How does an antibody grip a surface where oily side chains sit right beside charged ones? This site on the cyclin-dependent kinases regulatory subunit from Blastocystis mixes aromatic rings and aliphatic groups with arginines, glutamines and acids. A binder has to cover the nonpolar parts while leaving each polar group a partner or a path to water.

The target sequence: MEDIVERYGERFTDEDYEYRQVTIRKEYAKRIPRGKLLSEPEWRELGIHMSHGWEHYCEYRPQSNVLLFRRPIGTDGRTGHVDPELAAQMKKKFRMEYGLE

The starting antibody Fv: VH: QVQLVQSGAEVKKPGASVKVSCKASGYNLLLYVTSWVRQAPGQGIEWMGWIFAMFNDTNYAQKVQGRVTMTTDRSTSTAYMDLRSLRSDDTAVYYCARGPEGFFLPDGLYYDMDVWGQGTTVTVSS VL: DVVMTQSPLSLPVTLGQPASISCRSSQSFDDSYDADLFNWFQQRPGQSPRRLIYKVSNRDSGVPDRFSGSGSGTDFTLKISRVEAEDVGFYYCMQVLGFKYTFGGGTKVEIK

Co-folded model of the target and the binder:
């Protein structure tokens, strides 16, 4: 199996979501349809391997080989579902680190 | 309240550098392109470049390529424009402006430069 | 690369009369899924620019309906149906093509 991913970006959060970018190698960029967001089965079939719950929520047009992902804060990566205790912990950590909101 | 607040006026000599800050509030800076433009006295608006902070993607205007660096600081929600090797013709008011979210839905279009900072006057004189 | 030519450079107008500003791009606007953006901005004396029109013809929130935009290809127009005293200032078109930004040279609107 060829490895099409050049880079898995670092994750970051806001109060509502966890975000991440994934860059695939430029020679495979045409496998990403223009004007279409990929479902989880579709981006897994493409060769992107991440935990569950990630949504390809946006196209990044300046770089056609980049996909932008998010999932709700507190998503359990094994199930893809929101874990309320984890969500509360991550929101508390966010508020402590960034002074509030 | 979405707003952009810029650092104060600067006076520089030729050959120096200037770093203008642009603090964003009311939205997540990491999810939007931030553009920088300038306007020399009595002149029109000139685009300098943009940065998408999520992964530090930048695009600079040819005229300033090699002299400009755009960065962001996530912890302070602040974008920066650093212009080096200043010349007298860099005297201008510098603006930051919010660009599109750096992503598009299949049928969606995003506004560009919908929110502007108040401007930062940079004067380069000997 | 892209050159945006605005005309006129100066536009003295009588209050209550229409005004029209044109902008010509050296490269054609493409409105497919990868279509770039075309916007109009107003800069009142001593103020930051303010977006008036986005995506050729859509008014921003709070922009009076006397402002309208139109155009396609290389030719674009901003119209003010009845000029008011508060409309004095500079107007700029802007095109985003290939994710690079180009502004027109500006049009000064003033009351004669």
């Amino acid at each position: 199996m060829e490895d099409i991913v050049e880079r898995y970006g670092e994750r970051f959060t806001d109060e509502d979501y966890e975000y991440r970018q994934v860059t695939i190698r430029k020679e495979y960029a045409k496998r990403i349809p223009r004007g279409k967001l990929l479902s989880e089965p579709e981006w897994r079939e493409l060769g992107i391997h991440m935990s569950h719950g990630w949504e390809h929520y946006c196209e990044y047009r300046p770089q056609s080989n980049v996909l932008l992902f998010r999932r709700p804060i507190g998503t359990d990566g094994r199930t893809g579902h929101v874990d309320p205790e984890l969500a509360a912990q991550m929101k508390k950590k966010f508020r402590m680190e960034y002074g509030l909101e | 309240q979405v707003q952009l607040v810029q650092s104060g006026a600067e006076v520089k000599k030729p050959g120096a550098s200037v770093k203008v800050s642009c603090k964003a509030s009311g939205y997540n800076l990491l999810l939007y392109v931030t553009s920088w433009v300038r306007q020399a006295p009595g002149q029109g608006i000139e685009w300098m470049g943009w940065i998408f902070a999520m992964f530090n993607d930048t695009n600079y205007a040819q005229k300033v390529q090699g002299r400009v660096t755009m960065t962001t600081d996530r912890s302070t929600s602040t974008a920066y424009m650093d212009l080096r090797s200043l010349r007298s013709d860099d005297t201008a008011v510098y603006y930051c402006a919010r660009g599109p979210e750096g992503f598009f839905l299949p049928d969606g279009l995003y506004y560009d430069m919908d929110v502007w900072g108040q401007g930062t006057t940079v004067t380069v004189s000997s | 690369d892209v050159v945006m030519t605005q005309s006129p450079l100066s536009l003295p107008v009588t209050l209550g009369q229409p005004a029209s500003i044109s902008c010509r791009s050296s490269q054609s606007f493409d409105d497919s899924y990868d279509a770039d953006l075309f916007n109009w901005f107003q800069q009142r004396p001593g103020q930051s620019p303010r977006r008036l029109i986005y995506k050729v013809s859509n008014r921003d929130s709070g922009v009076p309906d006397r402002f309208s935009g139109s155009g396609s290809g290389t030719d674009f127009t901003l119209k003010i149906s009845r000029v008011e005293a508060e409309d004095v200032g500079f107007y700029y078109c802007m095109q985003v093509l290939g994710f690079k930004y180009t502004f027109g040279g500006g049009t000064k609107v003033e009351i004669k």

All structures and binding outcomes here were predicted by computer, and none was measured. In each round, a script made replacements in the best design so far, called the reference. Antibody residues are labelled heavy or light, and numbering runs sequentially along each chain.

## Round 1: Branching in CDR-H2

Heavy Met54Ile replaced a methionine that rested against target Phe12. After this replacement, the binder showed a large loss in predicted affinity. No reliable binding pose emerged, so the reason is an inference: isoleucine branches near the backbone and may not fit where a flexible methionine could.

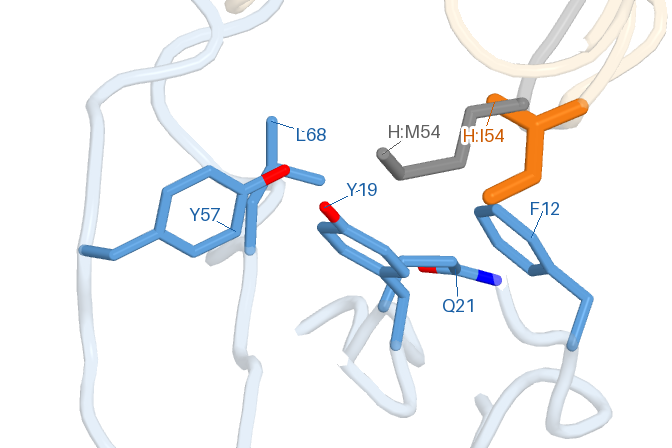
Heavy Met54Ile, with the old side chain gray, the new one orange, and target residues including Phe12, Gln21 and Leu68 blue. Each close-up shows one of several predicted models, with close polar atoms joined by dashes; the text counts only contacts that most of the models share.

## Round 2: Phenylalanines and an acid

Heavy Phe103Trp and Phe104Tyr changed rings that grazed the target around Glu59. Light Asp34Gly removed a salt bridge to target Arg34, and light Phe99Met replaced a ring lying against target Arg61 and Pro62. The computed binding verdict was much worse. The antibody could not be placed with confidence, and no single replacement could be blamed.

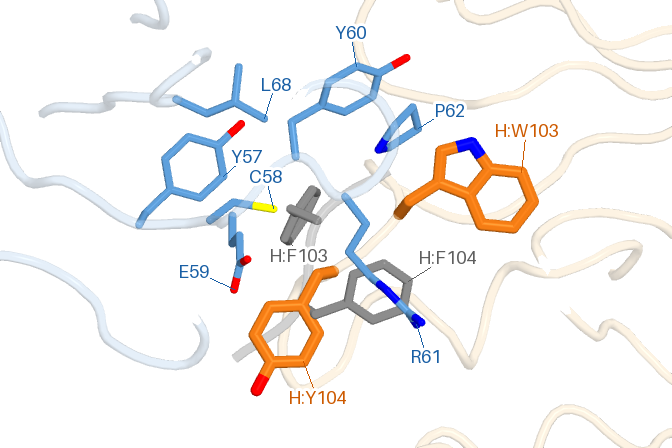
Heavy Phe103Trp and Phe104Tyr near target Cys58, Glu59, Arg61 and Pro62.

## Round 3: The ring beside a proline

Heavy Trp50Ile exchanged the indole that covered target Pro62. Edited this way, the binder was predicted to bind far less strongly, and its position became uncertain. Proline sits well against a broad aromatic face, which isoleucine probably could not imitate.

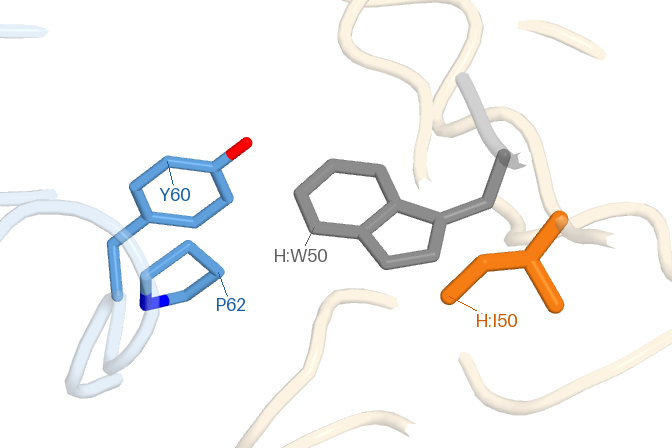
Heavy Trp50Ile beside target Tyr60 and Pro62.

## Round 4: Smaller heavy-chain residues

Heavy Phe55Val shrank a residue touching target Gln21, Tyr60 and Val66, while heavy Phe104Asp replaced one that brushed target Cys58, Glu59 and Arg61. Predicted binding with the pair improved, and this design became the reference.

Heavy Val55 kept hold of target Tyr60 and Val66, heavy Asp104 settled against target Cys58, and heavy Met54 gained contact with target Arg20 and Leu68. Shedding bulk may have let the loops seat more closely, though neither replacement was tested alone.

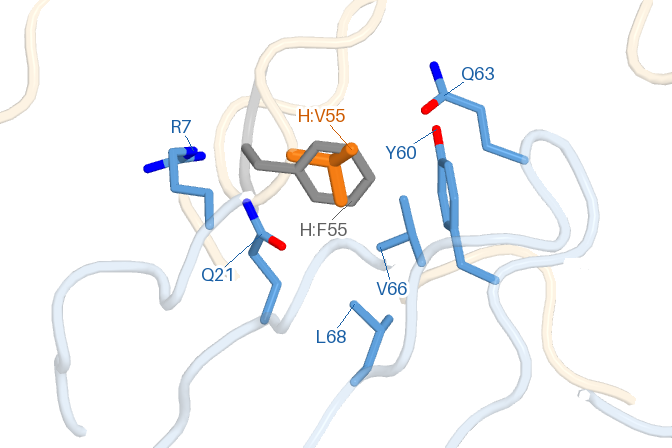
Heavy Phe55Val among target Gln21, Tyr60, Gln63 and Val66.

## Round 5: A glycine and a tyrosine

Heavy Phe103Gly removed a ring that now leaned on target Pro62, and light Asp34Tyr replaced an acid now paired with target Arg61. Afterward, modelled affinity fell far below that of the reference. No dependable complex was found; lost packing, a looser loop or the missing charge could each have contributed.

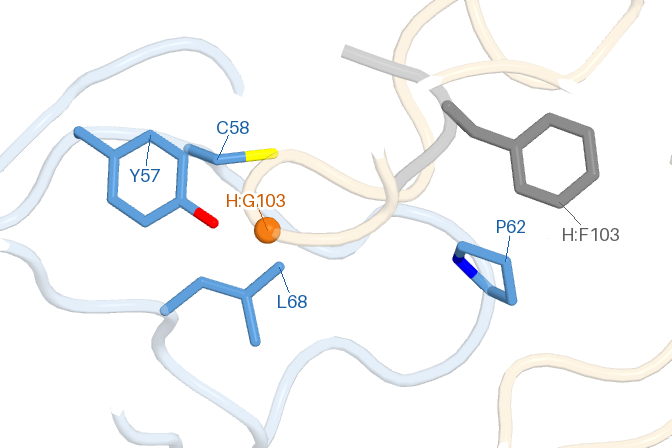
Heavy Phe103Gly overlaid on the reference pose, near target Cys58, Pro62 and Leu68.

## Round 6: Light position 34 alone

Light Asp34Tyr by itself took away the acidic partner of target Arg61. The verdict on predicted binding was far worse, with no clear docking arrangement. This reference seemed either to need the salt bridge or to lack room for a tyrosine.

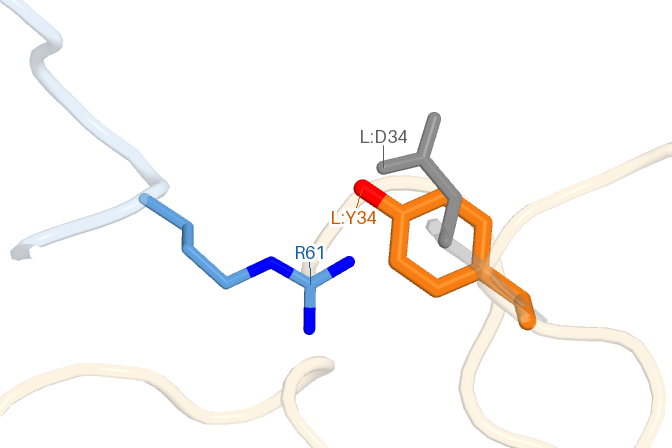
Light Asp34Tyr overlaid on the reference pose beside target Arg61.

## Round 7: A hydroxyl in, a charge out

Heavy Phe52Tyr added a hydroxyl to a ring nestled against target Tyr60 and Leu68, while light Asp34Gly removed the bridge to target Arg61. With these replacements, the binder was expected to bind much less strongly. Its pose was unresolved. Burying a hydroxyl can be costly, but the lost salt bridge was also a plausible cause.

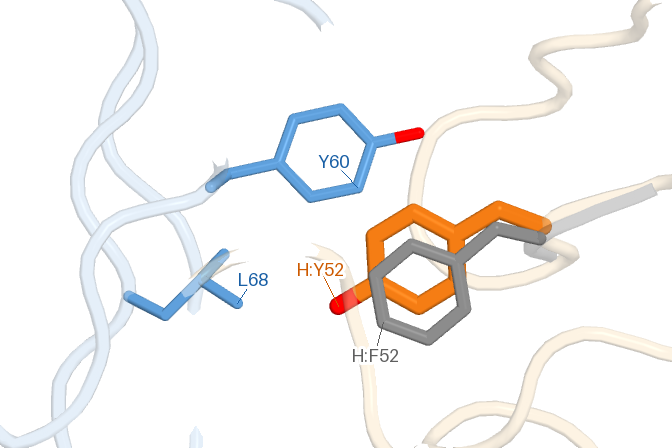
Heavy Phe52Tyr overlaid on the reference pose, with target Tyr60 and Leu68.

## Round 8: Across both chains

Heavy Gly26Gln altered a residue skimming target Tyr98 and Leu100, and heavy Phe52Tyr revisited the ring on target Tyr60 and Leu68. Heavy Asp57Leu removed hydrogen bonds to target Tyr60 and Gln63, and light Phe99Tyr modified the ring on target Arg61 and Pro62. Computed binding with this set worsened sharply. Without a trustworthy structure, the individual effects stayed unknown.

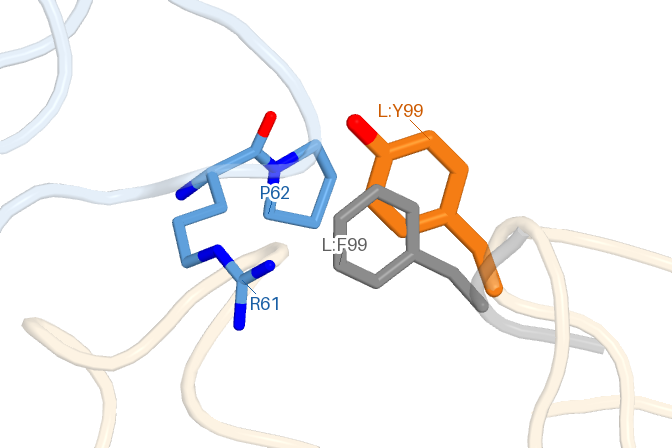
Light Phe99Tyr overlaid on the reference pose, with target Arg61 and Pro62.

## Round 9: Another acid in CDR-L1

Light Asp36Thr changed a residue with no lasting target contact. After the replacement, the binder showed a steep drop in predicted affinity and no settled pose. Direct contacts did not explain this. The aspartate may have shaped its loop or supplied negative charge near target Arg61.

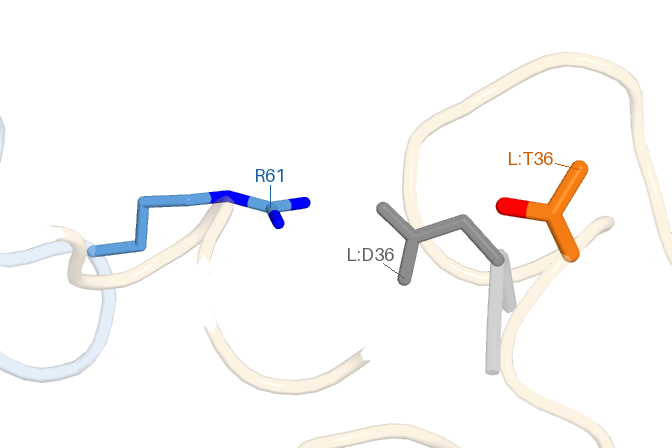
Light Asp36Thr overlaid on the reference pose near target Arg61.

## Round 10: Aliphatic chains and phenols

Heavy Leu30Val shortened a residue on target Phe12, and heavy Asp57Tyr replaced the hydrogen-bond partner of target Tyr60 and Gln63. Heavy Glu101Leu changed an acid grazing target Tyr19, Tyr57 and Cys58, and light Phe99Tyr altered the ring on target Arg61 and Pro62. The predicted binding verdict was about steady, so the reference stayed.

Heavy Val30 and light Tyr99 preserved their contacts. Heavy Tyr57 lay against target Gln63 without the hydrogen bonds, and heavy Leu101 just reached target Tyr19. New packing elsewhere, on target Gln21, Cys58 and Glu59, may have offset the lost bonds.

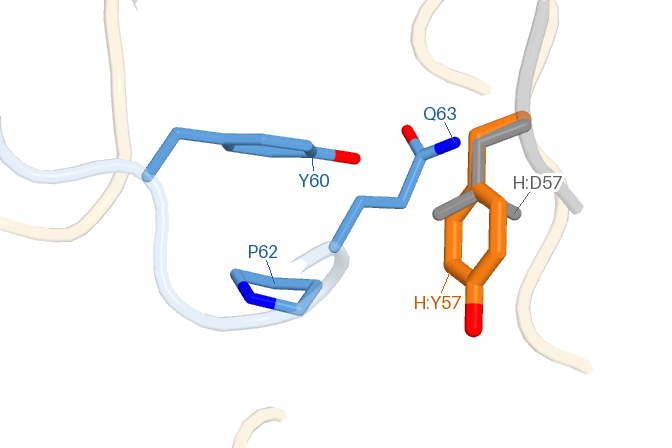
Heavy Asp57Tyr with target Tyr60, Pro62 and Gln63.

## Round 11: A hydroxyl in CDR-H3

Heavy Tyr110Phe trimmed a residue that made no consistent contact with the target. So edited, the binder was predicted to bind about as strongly, and the change was not kept. The phenylalanine also stayed clear, suggesting that the hydroxyl mattered little.

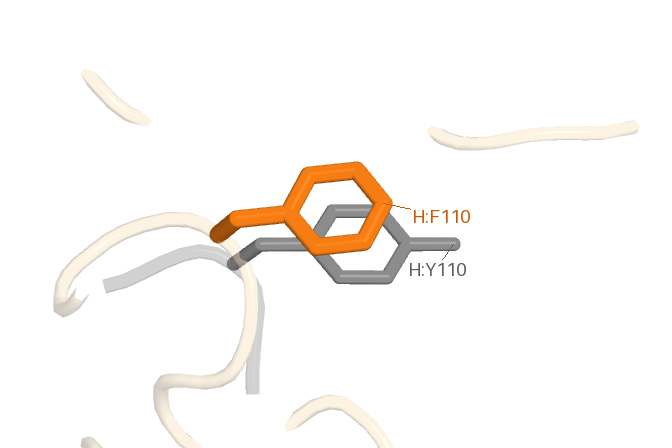
Heavy Tyr110Phe, with no target residue close enough to draw.

## Round 12: Rearranging charges

Heavy Leu30Phe enlarged a residue on target Phe12, and heavy Met54Lys put a charge among target Phe12, Arg20, Gln21 and Leu68. Heavy Asp57Val removed the hydrogen bonds to target Tyr60 and Gln63, and heavy Asp104Glu lengthened the acid on target Cys58. Modelled binding worsened greatly, leaving no credible pose. A lysine amid nonpolar groups and near an arginine was a reasonable suspect, though it was not isolated.

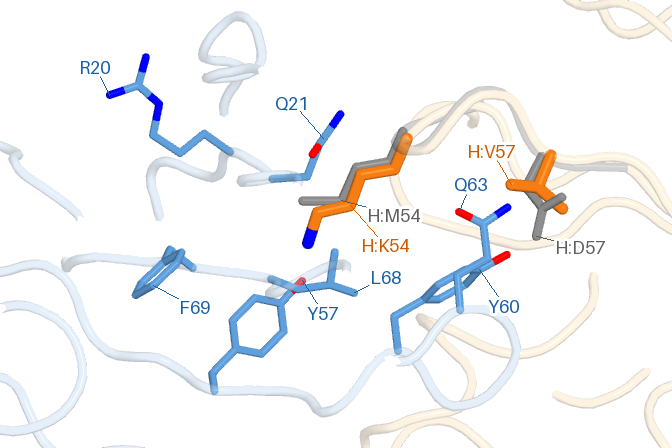
Heavy Met54Lys and Asp57Val overlaid on the reference pose, near target Arg20, Gln21, Tyr60, Gln63 and Leu68.

## Round 13: From glutamate to valine

Heavy Glu101Val replaced the acid at the fringe of target Tyr19, Tyr57 and Cys58. After this replacement, the binder showed a gain in predicted affinity and became the reference.

The valine only brushed target Cys58 and Leu68, while heavy Phe52 lost its packing on target Leu68 and heavy Asp104 its packing on target Cys58. Contacts therefore did not explain the gain. Possibly the binder was spared the cost of stripping water from an unpaired charge. Leucine had also removed that charge in round 10, but its companions may have masked any benefit.

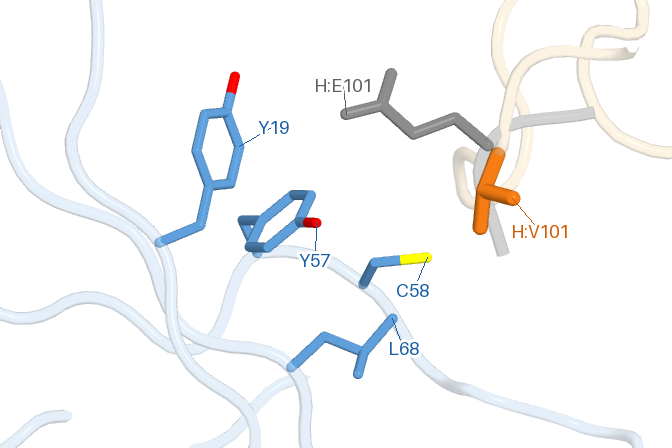
Heavy Glu101Val near target Tyr19, Tyr57, Cys58 and Leu68.

## Round 14: Glycine in CDR-H3

Heavy Asp107Gly removed an acid with no regular target partner. The computed verdict was essentially unchanged binding, and the reference stood. The glycine formed a backbone hydrogen bond to target Arg61, a benefit perhaps cancelled by greater loop flexibility.

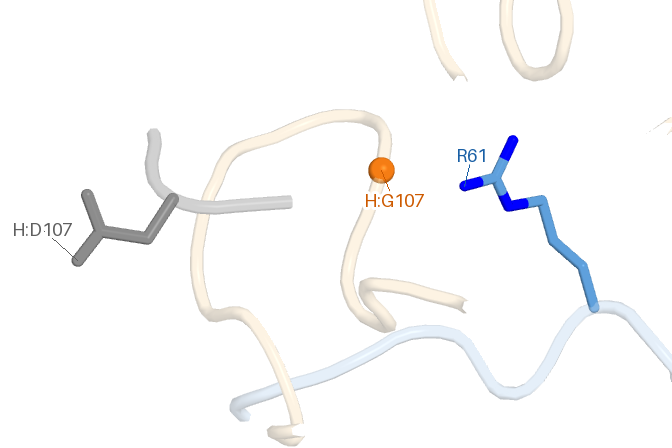
Heavy Asp107Gly beside target Arg61, with the old binder overlaid on the new pose.

## Round 15: An indole and an amide

Heavy Asp57Trp replaced the acid bonded to target Tyr60 and Gln63. Light Tyr33Asn changed a residue that lay against target Arg34 and made a backbone hydrogen bond to target Arg61. With both, the binder was expected to bind far more weakly, and no convincing complex formed in the prediction. Crowding by the tryptophan or loss of the ring against arginine could have been responsible.

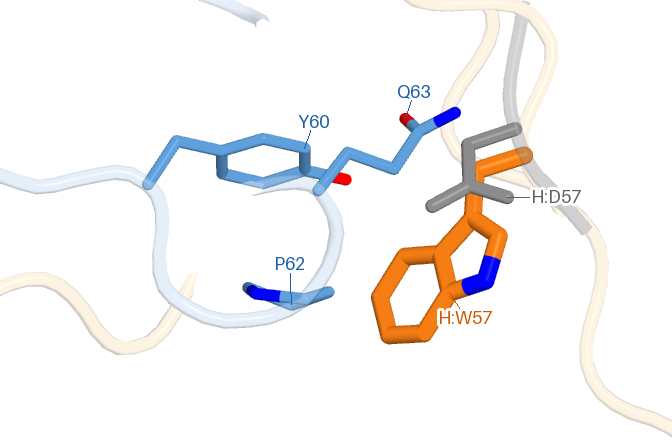
Heavy Asp57Trp with target Tyr60, Pro62 and Gln63.

## Round 16: Leucines and aspartates

Heavy Leu30Gln and Leu31Ala replaced leucines on target Phe12, the latter also touching target Asp14 and Tyr19. Heavy Asp107Gly again removed an unengaged acid, and light Asp34Tyr replaced one that by now only grazed target Arg61. Predicted binding with this set improved, and all four were carried forward.

Heavy Gln30 and Ala31 both stayed on target Phe12, and the alanine kept target Tyr19. Heavy Asn28 joined them on target Phe12, and heavy Phe52 regained target Leu68. Heavy Gly107 lightly touched target Arg61, while light Tyr34 had no persistent contact. A slimmer CDR-H1 may have fitted better, but the credit belonged to the set. Light Asp34Tyr, so costly in round 6, was perhaps tolerated because the salt bridge had already faded.

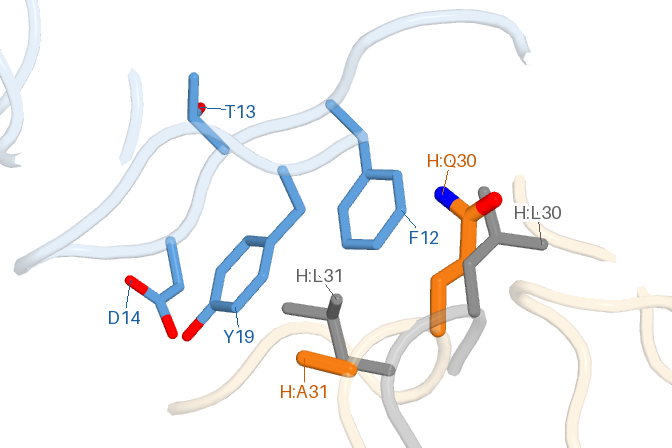
Heavy Leu30Gln and Leu31Ala near target Phe12, Thr13, Asp14 and Tyr19.

## Round 17: Moving a methyl group

Heavy Leu105Ile reshaped a side chain with no stable target contact. Afterward, the binder showed rough parity with the reference in predicted affinity, and the replacement was dropped. Isoleucine did not engage the target either, which probably explained the indifference.

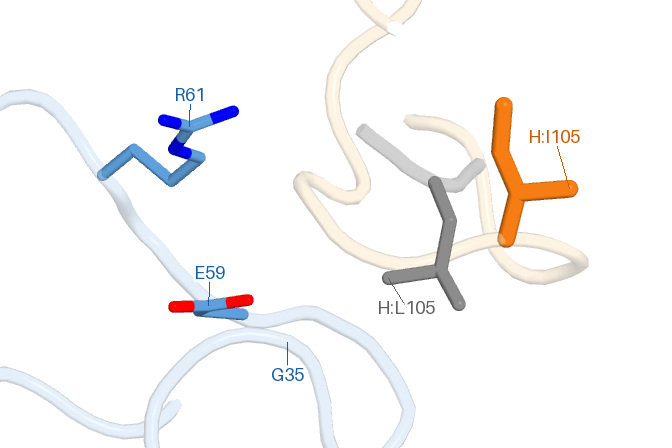
Heavy Leu105Ile with target Gly35, Glu59 and Arg61.

## What this target wanted

The best design came from round 16, with a confidently modelled interface and predicted binding far better than at the start. It carried heavy Leu30Gln, Leu31Ala, Phe55Val, Glu101Val, Phe104Asp and Asp107Gly, plus light Asp34Tyr.

Its sequence: VH: QVQLVQSGAEVKKPGASVKVSCKASGYNLQAYVTSWVRQAPGQGIEWMGWIFAMVNDTNYAQKVQGRVTMTTDRSTSTAYMDLRSLRSDDTAVYYCARGPVGFDLPGGLYYDMDVWGQGTTVTVSS VL: DVVMTQSPLSLPVTLGQPASISCRSSQSFDDSYYADLFNWFQQRPGQSPRRLIYKVSNRDSGVPDRFSGSGSGTDFTLKISRVEAEDVGFYYCMQVLGFKYTFGGGTKVEIK

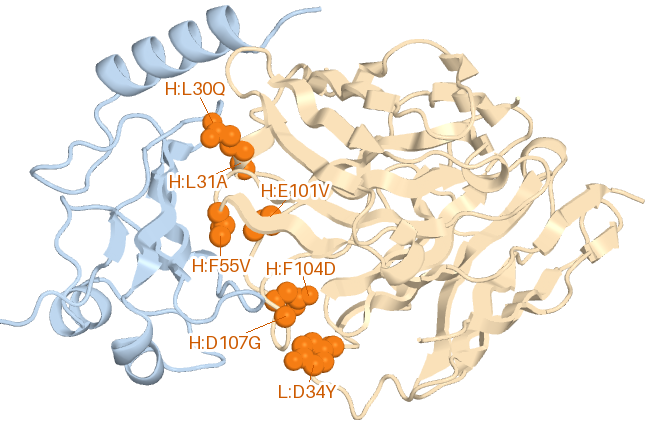
The whole final complex, with the target pale blue, the binder pale orange and the changed side chains as orange spheres.

The predictions favored a largely nonpolar core in CDR-H2: a broad ring at heavy 50 for target Pro62, phenylalanine at heavy 52 for target Tyr60 and Leu68, and flexible methionine at heavy 54 reaching target Phe12, Arg20, Gln21 and Leu68. Heavy Asp57 added hydrogen bonds to target Tyr60 and Gln63, although tyrosine was tolerated there in one combination.

Around that core, they favored compact side chains: valine in place of an acid at heavy 101 and, within combinations, heavy Ala31, Val55 and Asp104. Heavy Asn28, Gln30 and Ala31 gathered around target Phe12, and heavy Arg74 paired with target Glu10. Heavy Phe103 covered target Leu37, Cys58 and Glu59, heavy Leu109 met target Tyr60 and Pro62, and aromatic light Tyr33 and Phe99 lay against target Arg61.

The clearest things to avoid, by these predictions, were isoleucine at heavy 50 or 54, threonine at light 36, and replacing light Asp34 while it held a salt bridge. Tyrosine at heavy 52, lysine at heavy 54 and changes to heavy Phe103 also warranted caution, though they fared poorly only in the company of other replacements.